# Mutations in a nanobody against a bacterial MOSC domain-containing protein

The target is a bacterial MOSC domain-containing protein.

Target sequence: MPIIIGPIVQLQIHLGPLKVGEKGAKRYVTDPITVLERLRVSPDGVVGLHGGEEVLDAHHRAHTLRKNEDGMHGVSVGFTSHYRAMQQRFGEHMRVGCAGENLIVEASRRVEPAEVGAGFVILDSAGREKGRLVDLVVAHPCKPFTGFAHRDEAVPPGVFQESLQFLDGGTRGFYCTWAGQPAVLRLGDRLALA

Starting nanobody, numbered sequentially: QVQLVESGGGMVQPGGSLRLSCAASGFTLSDYAMSWVRRAPGKGPEWVSTINSADDYTSYADSVKGRFTISRDNAKNTLYLQMNSLKPEDTALYYCARKDIYSPPGGYGHWGQGTQVTVSS

The two are predicted to dock like this:
Amino acid sequence: MPIIIGPIVQLQIHLGPLKVGEKGAKRYVTDPITVLERLRVSPDGVVGLHGGEEVLDAHHRAHTLRKNEDGMHGVSVGFTSHYRAMQQRFGEHMRVGCAGENLIVEASRRVEPAEVGAGFVILDSAGREKGRLVDLVVAHPCKPFTGFAHRDEAVPPGVFQESLQFLDGGTRGFYCTWAGQPAVLRLGDRLALA
Amino acid sequence: QVQLVESGGGMVQPGGSLRLSCAASGFTLSDYAMSWVRRAPGKGPEWVSTINSADDYTSYADSVKGRFTISRDNAKNTLYLQMNSLKPEDTALYYCARKDIYSPPGGYGHWGQGTQVTVSS
């Protein structure tokens, strides 16, 4: 019996880049993040329904702006427990979903990199397997997102470095690759340890 | 200790074939996504092919699609790259690489030392 982490409570895609501006001075913006009721997933990544059309997520292999050289890791997962920790540290502007993950799972505790070595399983409401998320990598923080965490206010370099360290190590969740047949994910589908 | 050792390179004429091997030790190869990456003279690394940890998805750079096939033999803990219809542009040092949970995006945590493939008439 798989160990259930919790239900998917939010689904979203990026309609455009989340880091904008000139190199070395980019700012993090959340406006392109679009919450949806269903996503279609495949090994190539995520497709959302927006405005009556199918729209490629920014990390989809076919997306013209993707930076993924090996065509992997087109699905991202975050956790409400991690958002609570970010809110406690940085404030309420760290709203659930602001990091742009495709799937946000209700979790009672932090999900650590050490426990996810085999990846995740997605189950429907009846407990049937819909597919797996494999080949996980930690979603490392970037400077623009860390600046957003500090409300784009100047902080001492040591404080900024501590914030990068806090946001690393799985706090921002994981990038994953979908394994299995393409599937439609919806709210209430459950994430489990594989 | 994680080790990756590539072999099977050599000199071949255009249109020829080679099969590269990557022997893995210190870990179970089937638990990880594995890639082939090549570095041509004077160029940076170029991703060639990936096989995911579930063995149900392989992917290829456009420049090699239809000519190269990635596979692995889990019993021998060995990754392969079958290269057919080789072109001079395929001349490069070929590496196998393992993706780790702490790998940077687009990067790899472990690399082999590479095996040279030279395609010339």

All structures and changes in binding described here are predicted rather than measured.

## Step 1: Thr50 to Tyr, Asp56 to Lys, Pro104 to Asn

If the binder undergoes these mutations, its complex is predicted to form less readily. In CDR2, Tyr50 still lies against target Met72 and adds a hydrogen bond to target Asp135, but binder Ala33 loses its backbone bond to that aspartate. Lys56 drops a bond to target Gly180, while Asn104 in CDR3 stays peripheral. The losses may outweigh the gains, and the starting design remains the current lead.

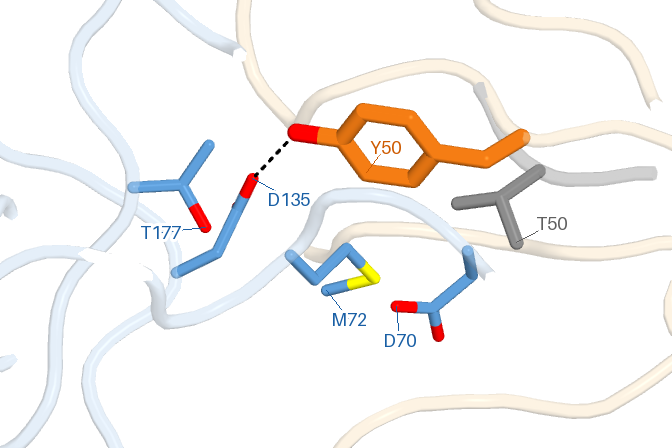
Thr50 to Tyr, old side chain gray and new orange, with target Met72 and Asp135 in blue. The close-ups each come from a single predicted structure, whose polar contacts are dashed; only those that persist from model to model count as bonds in the text.

## Step 2: Asn52 to Arg, Tyr57 to Arg, Ile101 to Pro

Were the binder to take on this set, the expected result would be a large loss of binding. No reliable pose emerges. In the lead, Asn52 only grazes the target, Tyr57 hydrogen-bonds to target Asp44 and Arg61, and Ile101 nestles among target Pro113, Leu136, Val137 and Phe174. Ile101 also pairs backbones with target Val138, which proline, lacking an amide hydrogen, could disrupt.

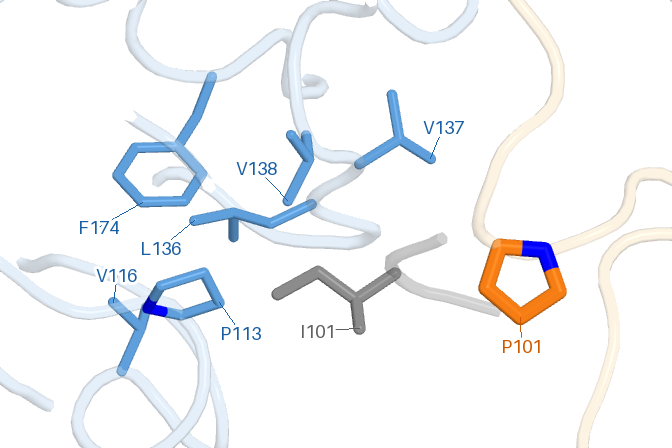
Ile101 to Pro, with target Pro113, Leu136, Val138 and Phe174.

## Step 3: Ile101 to Val, Ser103 to Asp, Pro104 to Ala

This CDR3 variant is predicted to be a far worse binder than the current lead, and its placement is uncertain. Valine may underfill the hydrophobic patch that Ile101 occupies, while Asp103 brings a charge where serine's backbone bonds to target His140.

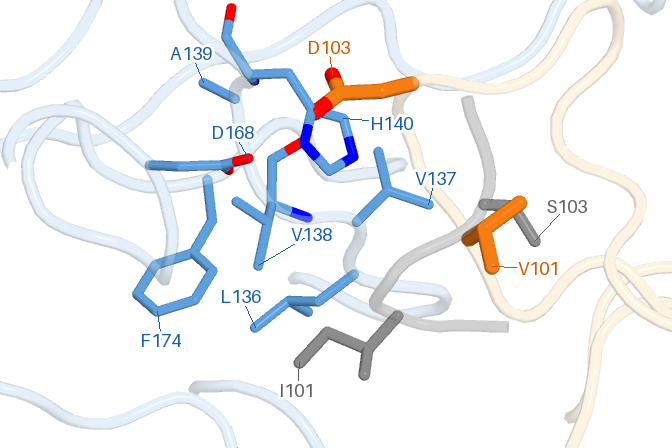
Ile101 to Val and Ser103 to Asp, overlaid on the lead's pose, with target Val138, His140 and Phe174.

## Step 4: Tyr57 to Phe, Ser59 to Glu, Ile101 to Phe

With these mutations, the complex is expected to form far less readily, and no dependable structure results. Phe57 lacks tyrosine's hydrogen-bonding hydroxyl, Glu59 puts an acid near target Asp70, and Phe101 may be too bulky for isoleucine's site. Any of these could contribute.

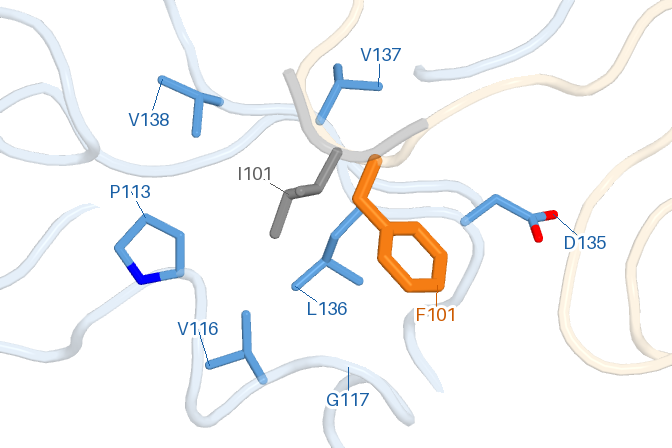
Ile101 to Phe, overlaid on the lead's pose, with target Pro113, Val116 and Leu136.

## Step 5: Tyr57 to Arg, Tyr102 to Leu, Gly106 to Arg

Adopting these mutations would bring a predicted loss of binding. Arg57 still rests on target Pro43 but forfeits tyrosine's hydrogen bonds to target Asp44 and Arg61. Leu102 keeps target Val138 and His140 but no longer reaches Pro113. Arg106 finds no lasting partner to offset this.

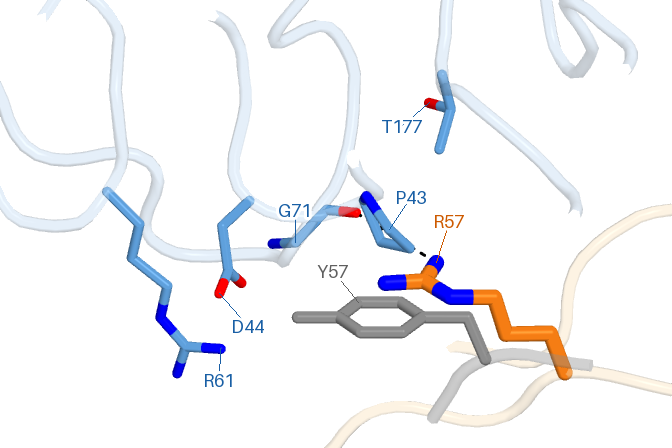
Tyr57 to Arg, with target Pro43, Asp44 and Arg61.

## Step 6: Tyr32 to Thr, Asn52 to Arg, Pro104 to Gly

This variant is a better predicted binder and becomes the current lead. Where asparagine hardly reached, Arg52 forms a salt bridge with target Asp44, bonds to the backbones of target Pro43 and Gly71, and lies against Pro43 and Met72. Its length and charge appear to suit these acidic loops. Gly104 gains a backbone bond to target His140, and binder Pro105 settles onto target Val137. Thr32 in CDR1 stays marginal.

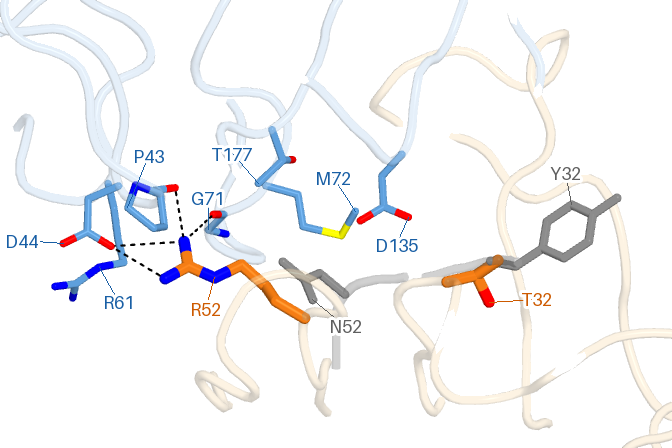
Asn52 to Arg and Tyr32 to Thr, with target Pro43, Asp44, Gly71 and Asp135.

## Step 7: Thr32 to Tyr, Ala54 to Gly, Gly104 to Pro

If the new lead undergoes these mutations, the complex is predicted to form far less readily. Gly54 gives up alanine's contact with target Ala179, Pro104 loses the bond to target His140, and Tyr32 adds little. Binder Arg52 also loses its salt bridge, suggesting that its value depends on the surrounding residues.

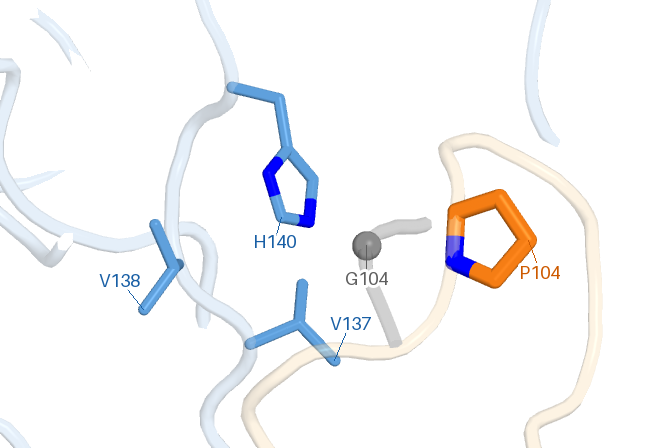
Gly104 to Pro, with target Val137, Val138 and His140.

## Step 8: Ser53 to Ala, Ser59 to Gly, Asp100 to Glu

Were the binder to take on this set, modelled binding would weaken. Two CDR2 hydrogen bonds disappear, from Ser53 to target Asp135 and from Ser59 to the backbone of target Asp70. Glu100 is as peripheral as the aspartate it replaces, so the missing hydroxyls are the likelier cause.

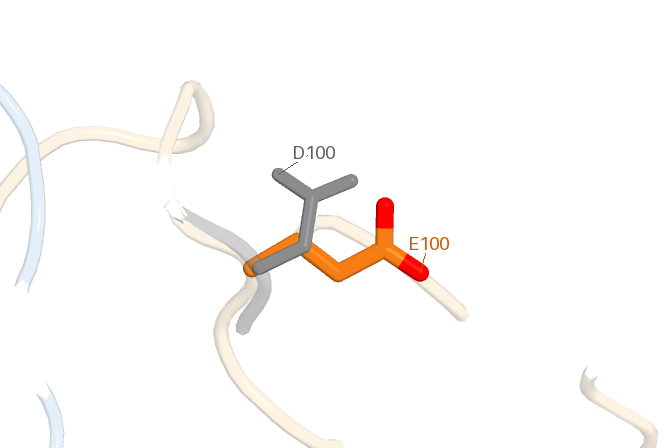
Asp100 to Glu, with no target residue close enough to draw.

## Step 9: Ser53 to Val, Tyr57 to Asp, Pro105 to Ser

This variant is computed to bind far worse than the current lead, and it docks differently. Ser53 bonded to target Asp135, Tyr57 bonded to target Arg61, and Pro105 sat against target Val137 and Tyr175. None of the replacements holds a steady contact, so the binder may have lost several supports at once.

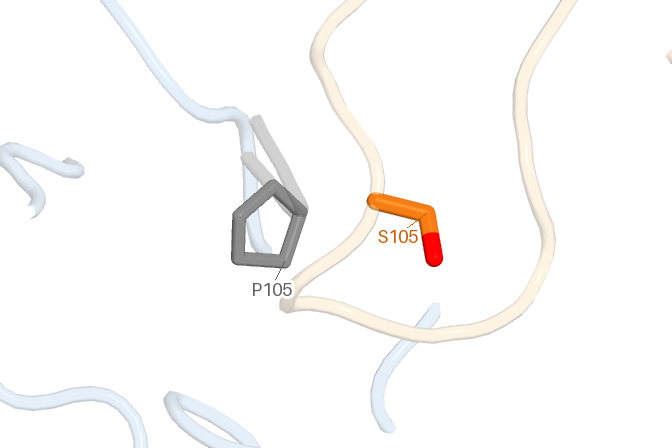
Pro105 to Ser, with the old binder overlaid on the new pose and no target residue within drawing range.

## Step 10: Asp31 to Lys, Thr50 to Gln, Arg52 to Asp

With these mutations, the complex is expected to form far less readily, and its geometry is unresolved. Asp52 reverses the charge facing target Asp44, plausibly turning attraction into repulsion. Gln50 may fit poorly where threonine meets target Met72, while position 31 had little contact to lose.

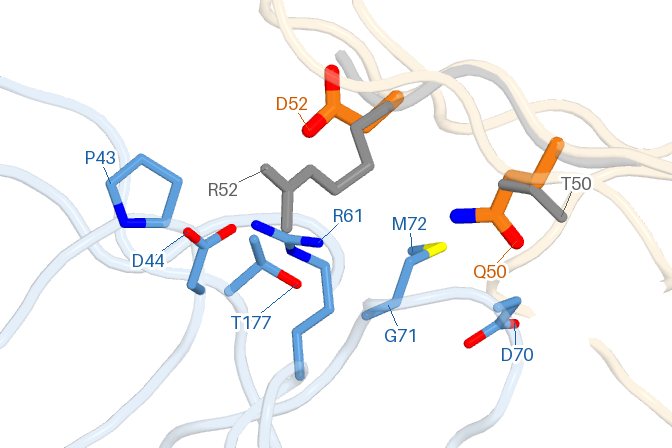
Arg52 to Asp and Thr50 to Gln, overlaid on the lead's pose, with target Asp44, Asp70 and Met72.

## Step 11: Ala33 to Gly, Lys99 to Pro, Tyr102 to Gln

Taking on these mutations improves predicted binding, and the variant becomes the current lead. The contacts do not readily explain why. Pro99 surrenders lysine's salt bridge to target Asp70 and its packing against target His73 and Val137. Gly33 and Gln102 shed packing too, but keep their backbone bonds to target Asp135 and His140, respectively. Elsewhere, binder Arg52 gains contact with target Thr177, and binder Ser59 with target Asp70.

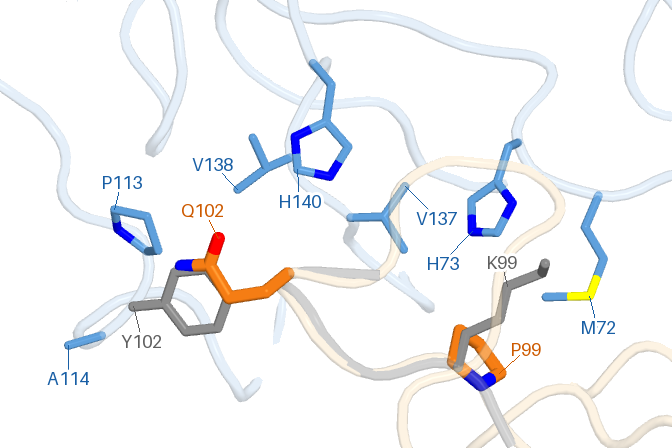
Tyr102 to Gln and Lys99 to Pro, with target His73, Pro113, Val137 and His140.

## Step 12: Arg52 to Trp, Ile101 to Val, Pro105 to Phe

This variant is a far worse predicted binder than the current lead, with no trustworthy pose. Tryptophan cannot reproduce the salt bridge of Arg52, and valine shortens the hydrophobic side chain at 101. Phe105 may crowd target His73, Val137 and Tyr175, where the compact proline sat.

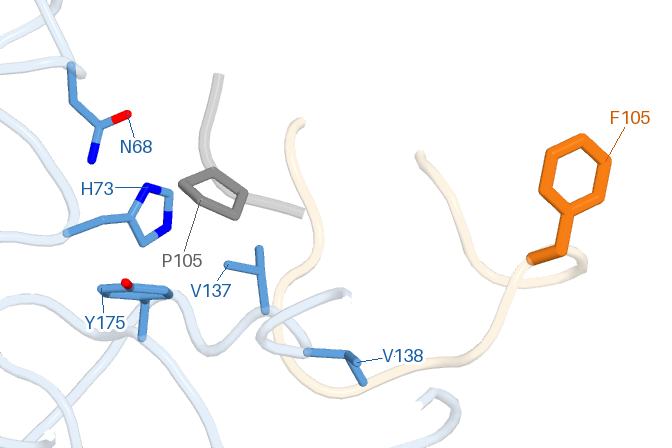
Pro105 to Phe, overlaid on the lead's pose, with target His73, Val137 and Tyr175.

## Step 13: Asp56 to Gly, Thr58 to Lys, Pro99 to Ile

If the binder undergoes these mutations, its complex is predicted to form more readily, making this the current lead. Pro99 only brushed target Val137, whereas Ile99 fits against target Met72, His73, Asp135 and Val137. Filling this space with a branched hydrophobic group probably helps. Gly56 and Lys58 make no stable contact but could act indirectly, as binder framework residue Asp62 gains a salt bridge to target Arg66.

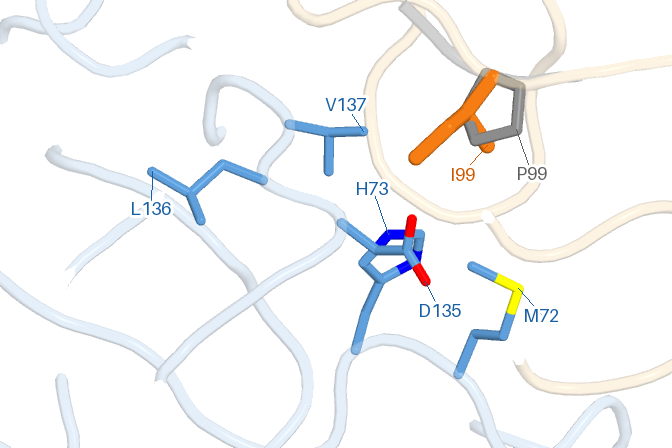
Pro99 to Ile, with target Met72, His73, Asp135 and Val137.

## Step 14: Thr50 to Ile, Tyr57 to Ile, Pro105 to Ala

Were the lead to adopt this set, a large loss of binding would be expected. The variant cannot be placed reliably. Ile50 removes a hydroxyl beside target Asp70, Ile57 cannot supply tyrosine's hydrogen bond to target Arg61, and Ala105 offers less surface to target Val137 and Tyr175. Their separate costs are unknown.

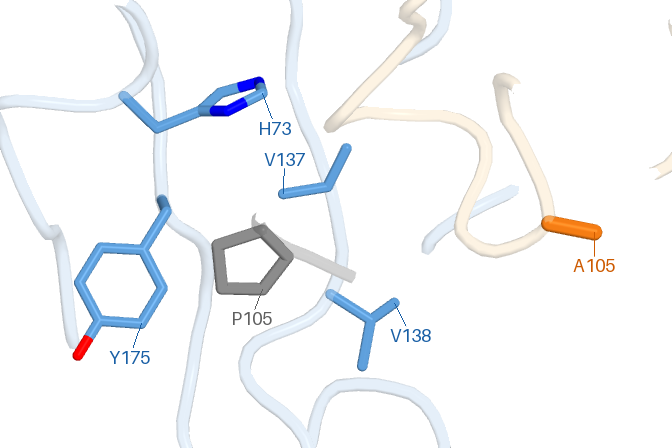
Pro105 to Ala, overlaid on the lead's pose, with target Val137 and Tyr175.

## Step 15: Ala54 to Phe, Ser103 to Asn, Gly104 to Trp

This variant is modelled as a far worse binder than the current lead and finds no convincing pose. Ala54 lies against target Ala179, where a phenyl ring may not fit. Ser103 and Gly104 only skim target Val137 and His140, but tryptophan could clash there or reshape CDR3.

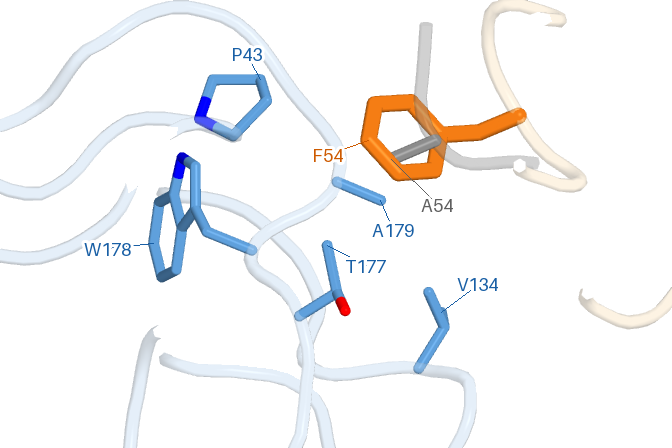
Ala54 to Phe, with target Pro43, Val134 and Ala179.

## Step 16: Arg52 to Tyr, Tyr57 to Gly, Ser103 to Tyr

With these mutations, the complex is predicted to form far less readily, and its arrangement is unclear. Tyr52 has no charge to offer target Asp44, and Gly57 has no side chain for target Arg61, so CDR2 probably loses much of its grip. Tyr103 adds bulk at a lightly engaged position.

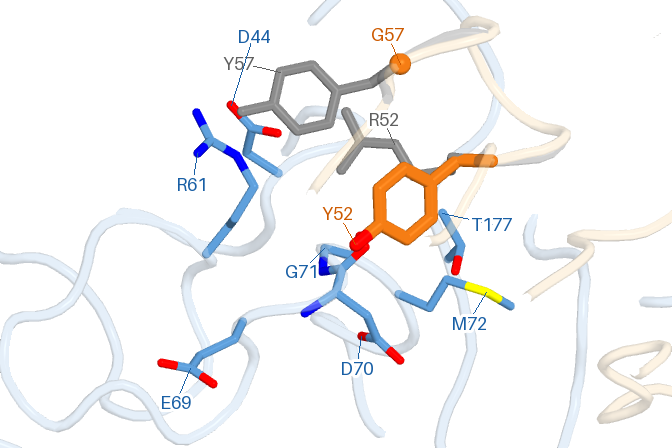
Arg52 to Tyr and Tyr57 to Gly, overlaid on the lead's pose, with target Asp44, Arg61 and Gly71.

## Step 17: Gly33 to Ala, Ile99 to Lys, Gly104 to Pro

Restoring these starting residues would bring a predicted loss of binding. Ala33 regains target Met72, but Lys99 keeps only target His73 and Val137 from isoleucine's contacts. Binder Pro105 also lifts away from target Val137 and Tyr175, perhaps because a neighbouring proline stiffens the loop, echoing step 7.

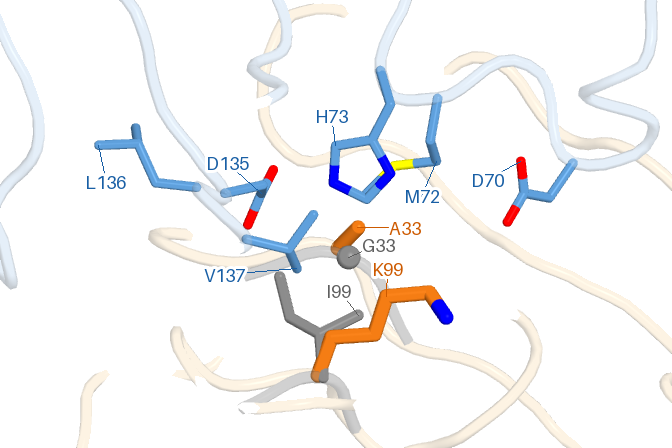
Ile99 to Lys and Gly33 to Ala, with target Met72, His73, Asp135 and Val137.

## The mutations carried forward

The best design is the lead from step 13, predicted with a confident pose to bind far better than the start. It carries Tyr32 to Thr, Ala33 to Gly, Asn52 to Arg, Asp56 to Gly, Thr58 to Lys, Lys99 to Ile, Tyr102 to Gln and Pro104 to Gly.

Final sequence: QVQLVESGGGMVQPGGSLRLSCAASGFTLSDTGMSWVRRAPGKGPEWVSTIRSADGYKSYADSVKGRFTISRDNAKNTLYLQMNSLKPEDTALYYCARIDIQSGPGGYGHWGQGTQVTVSS

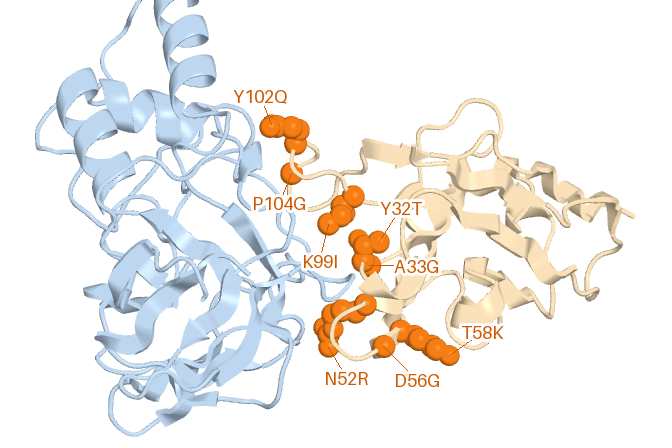
The final complex, target pale blue and binder pale orange, with side chains that differ from the start as orange spheres.

## What this target wants

Because the mutations come in groups, preferences at single positions are inferences. In CDR3, the predictions favor medium-sized hydrophobic side chains: Ile99 against target Met72, His73 and Val137, Ile101 against target Pro113, Leu136 and Phe174, and Pro105 against target Val137 and Tyr175. They also favor a flexible Gly104 and backbone bonds from binder positions 33, 101 and 102 to target Asp135, Val138 and His140, respectively.

In CDR2, they favor polar partners: Arg52 for target Asp44 and nearby backbone, Tyr57 for target Arg61, and the hydroxyls of Ser53 and Ser59 for target Asp135 and Asp70. Small Thr50 and Ala54 add close packing, and framework Trp47 rests on target Glu69 and Asp70.

The predictions disfavor sets that replace Arg52, Tyr57, Ile101 or Pro105, strip the CDR2 hydroxyls, return proline to 104, or put large aromatic rings at 54 and 104.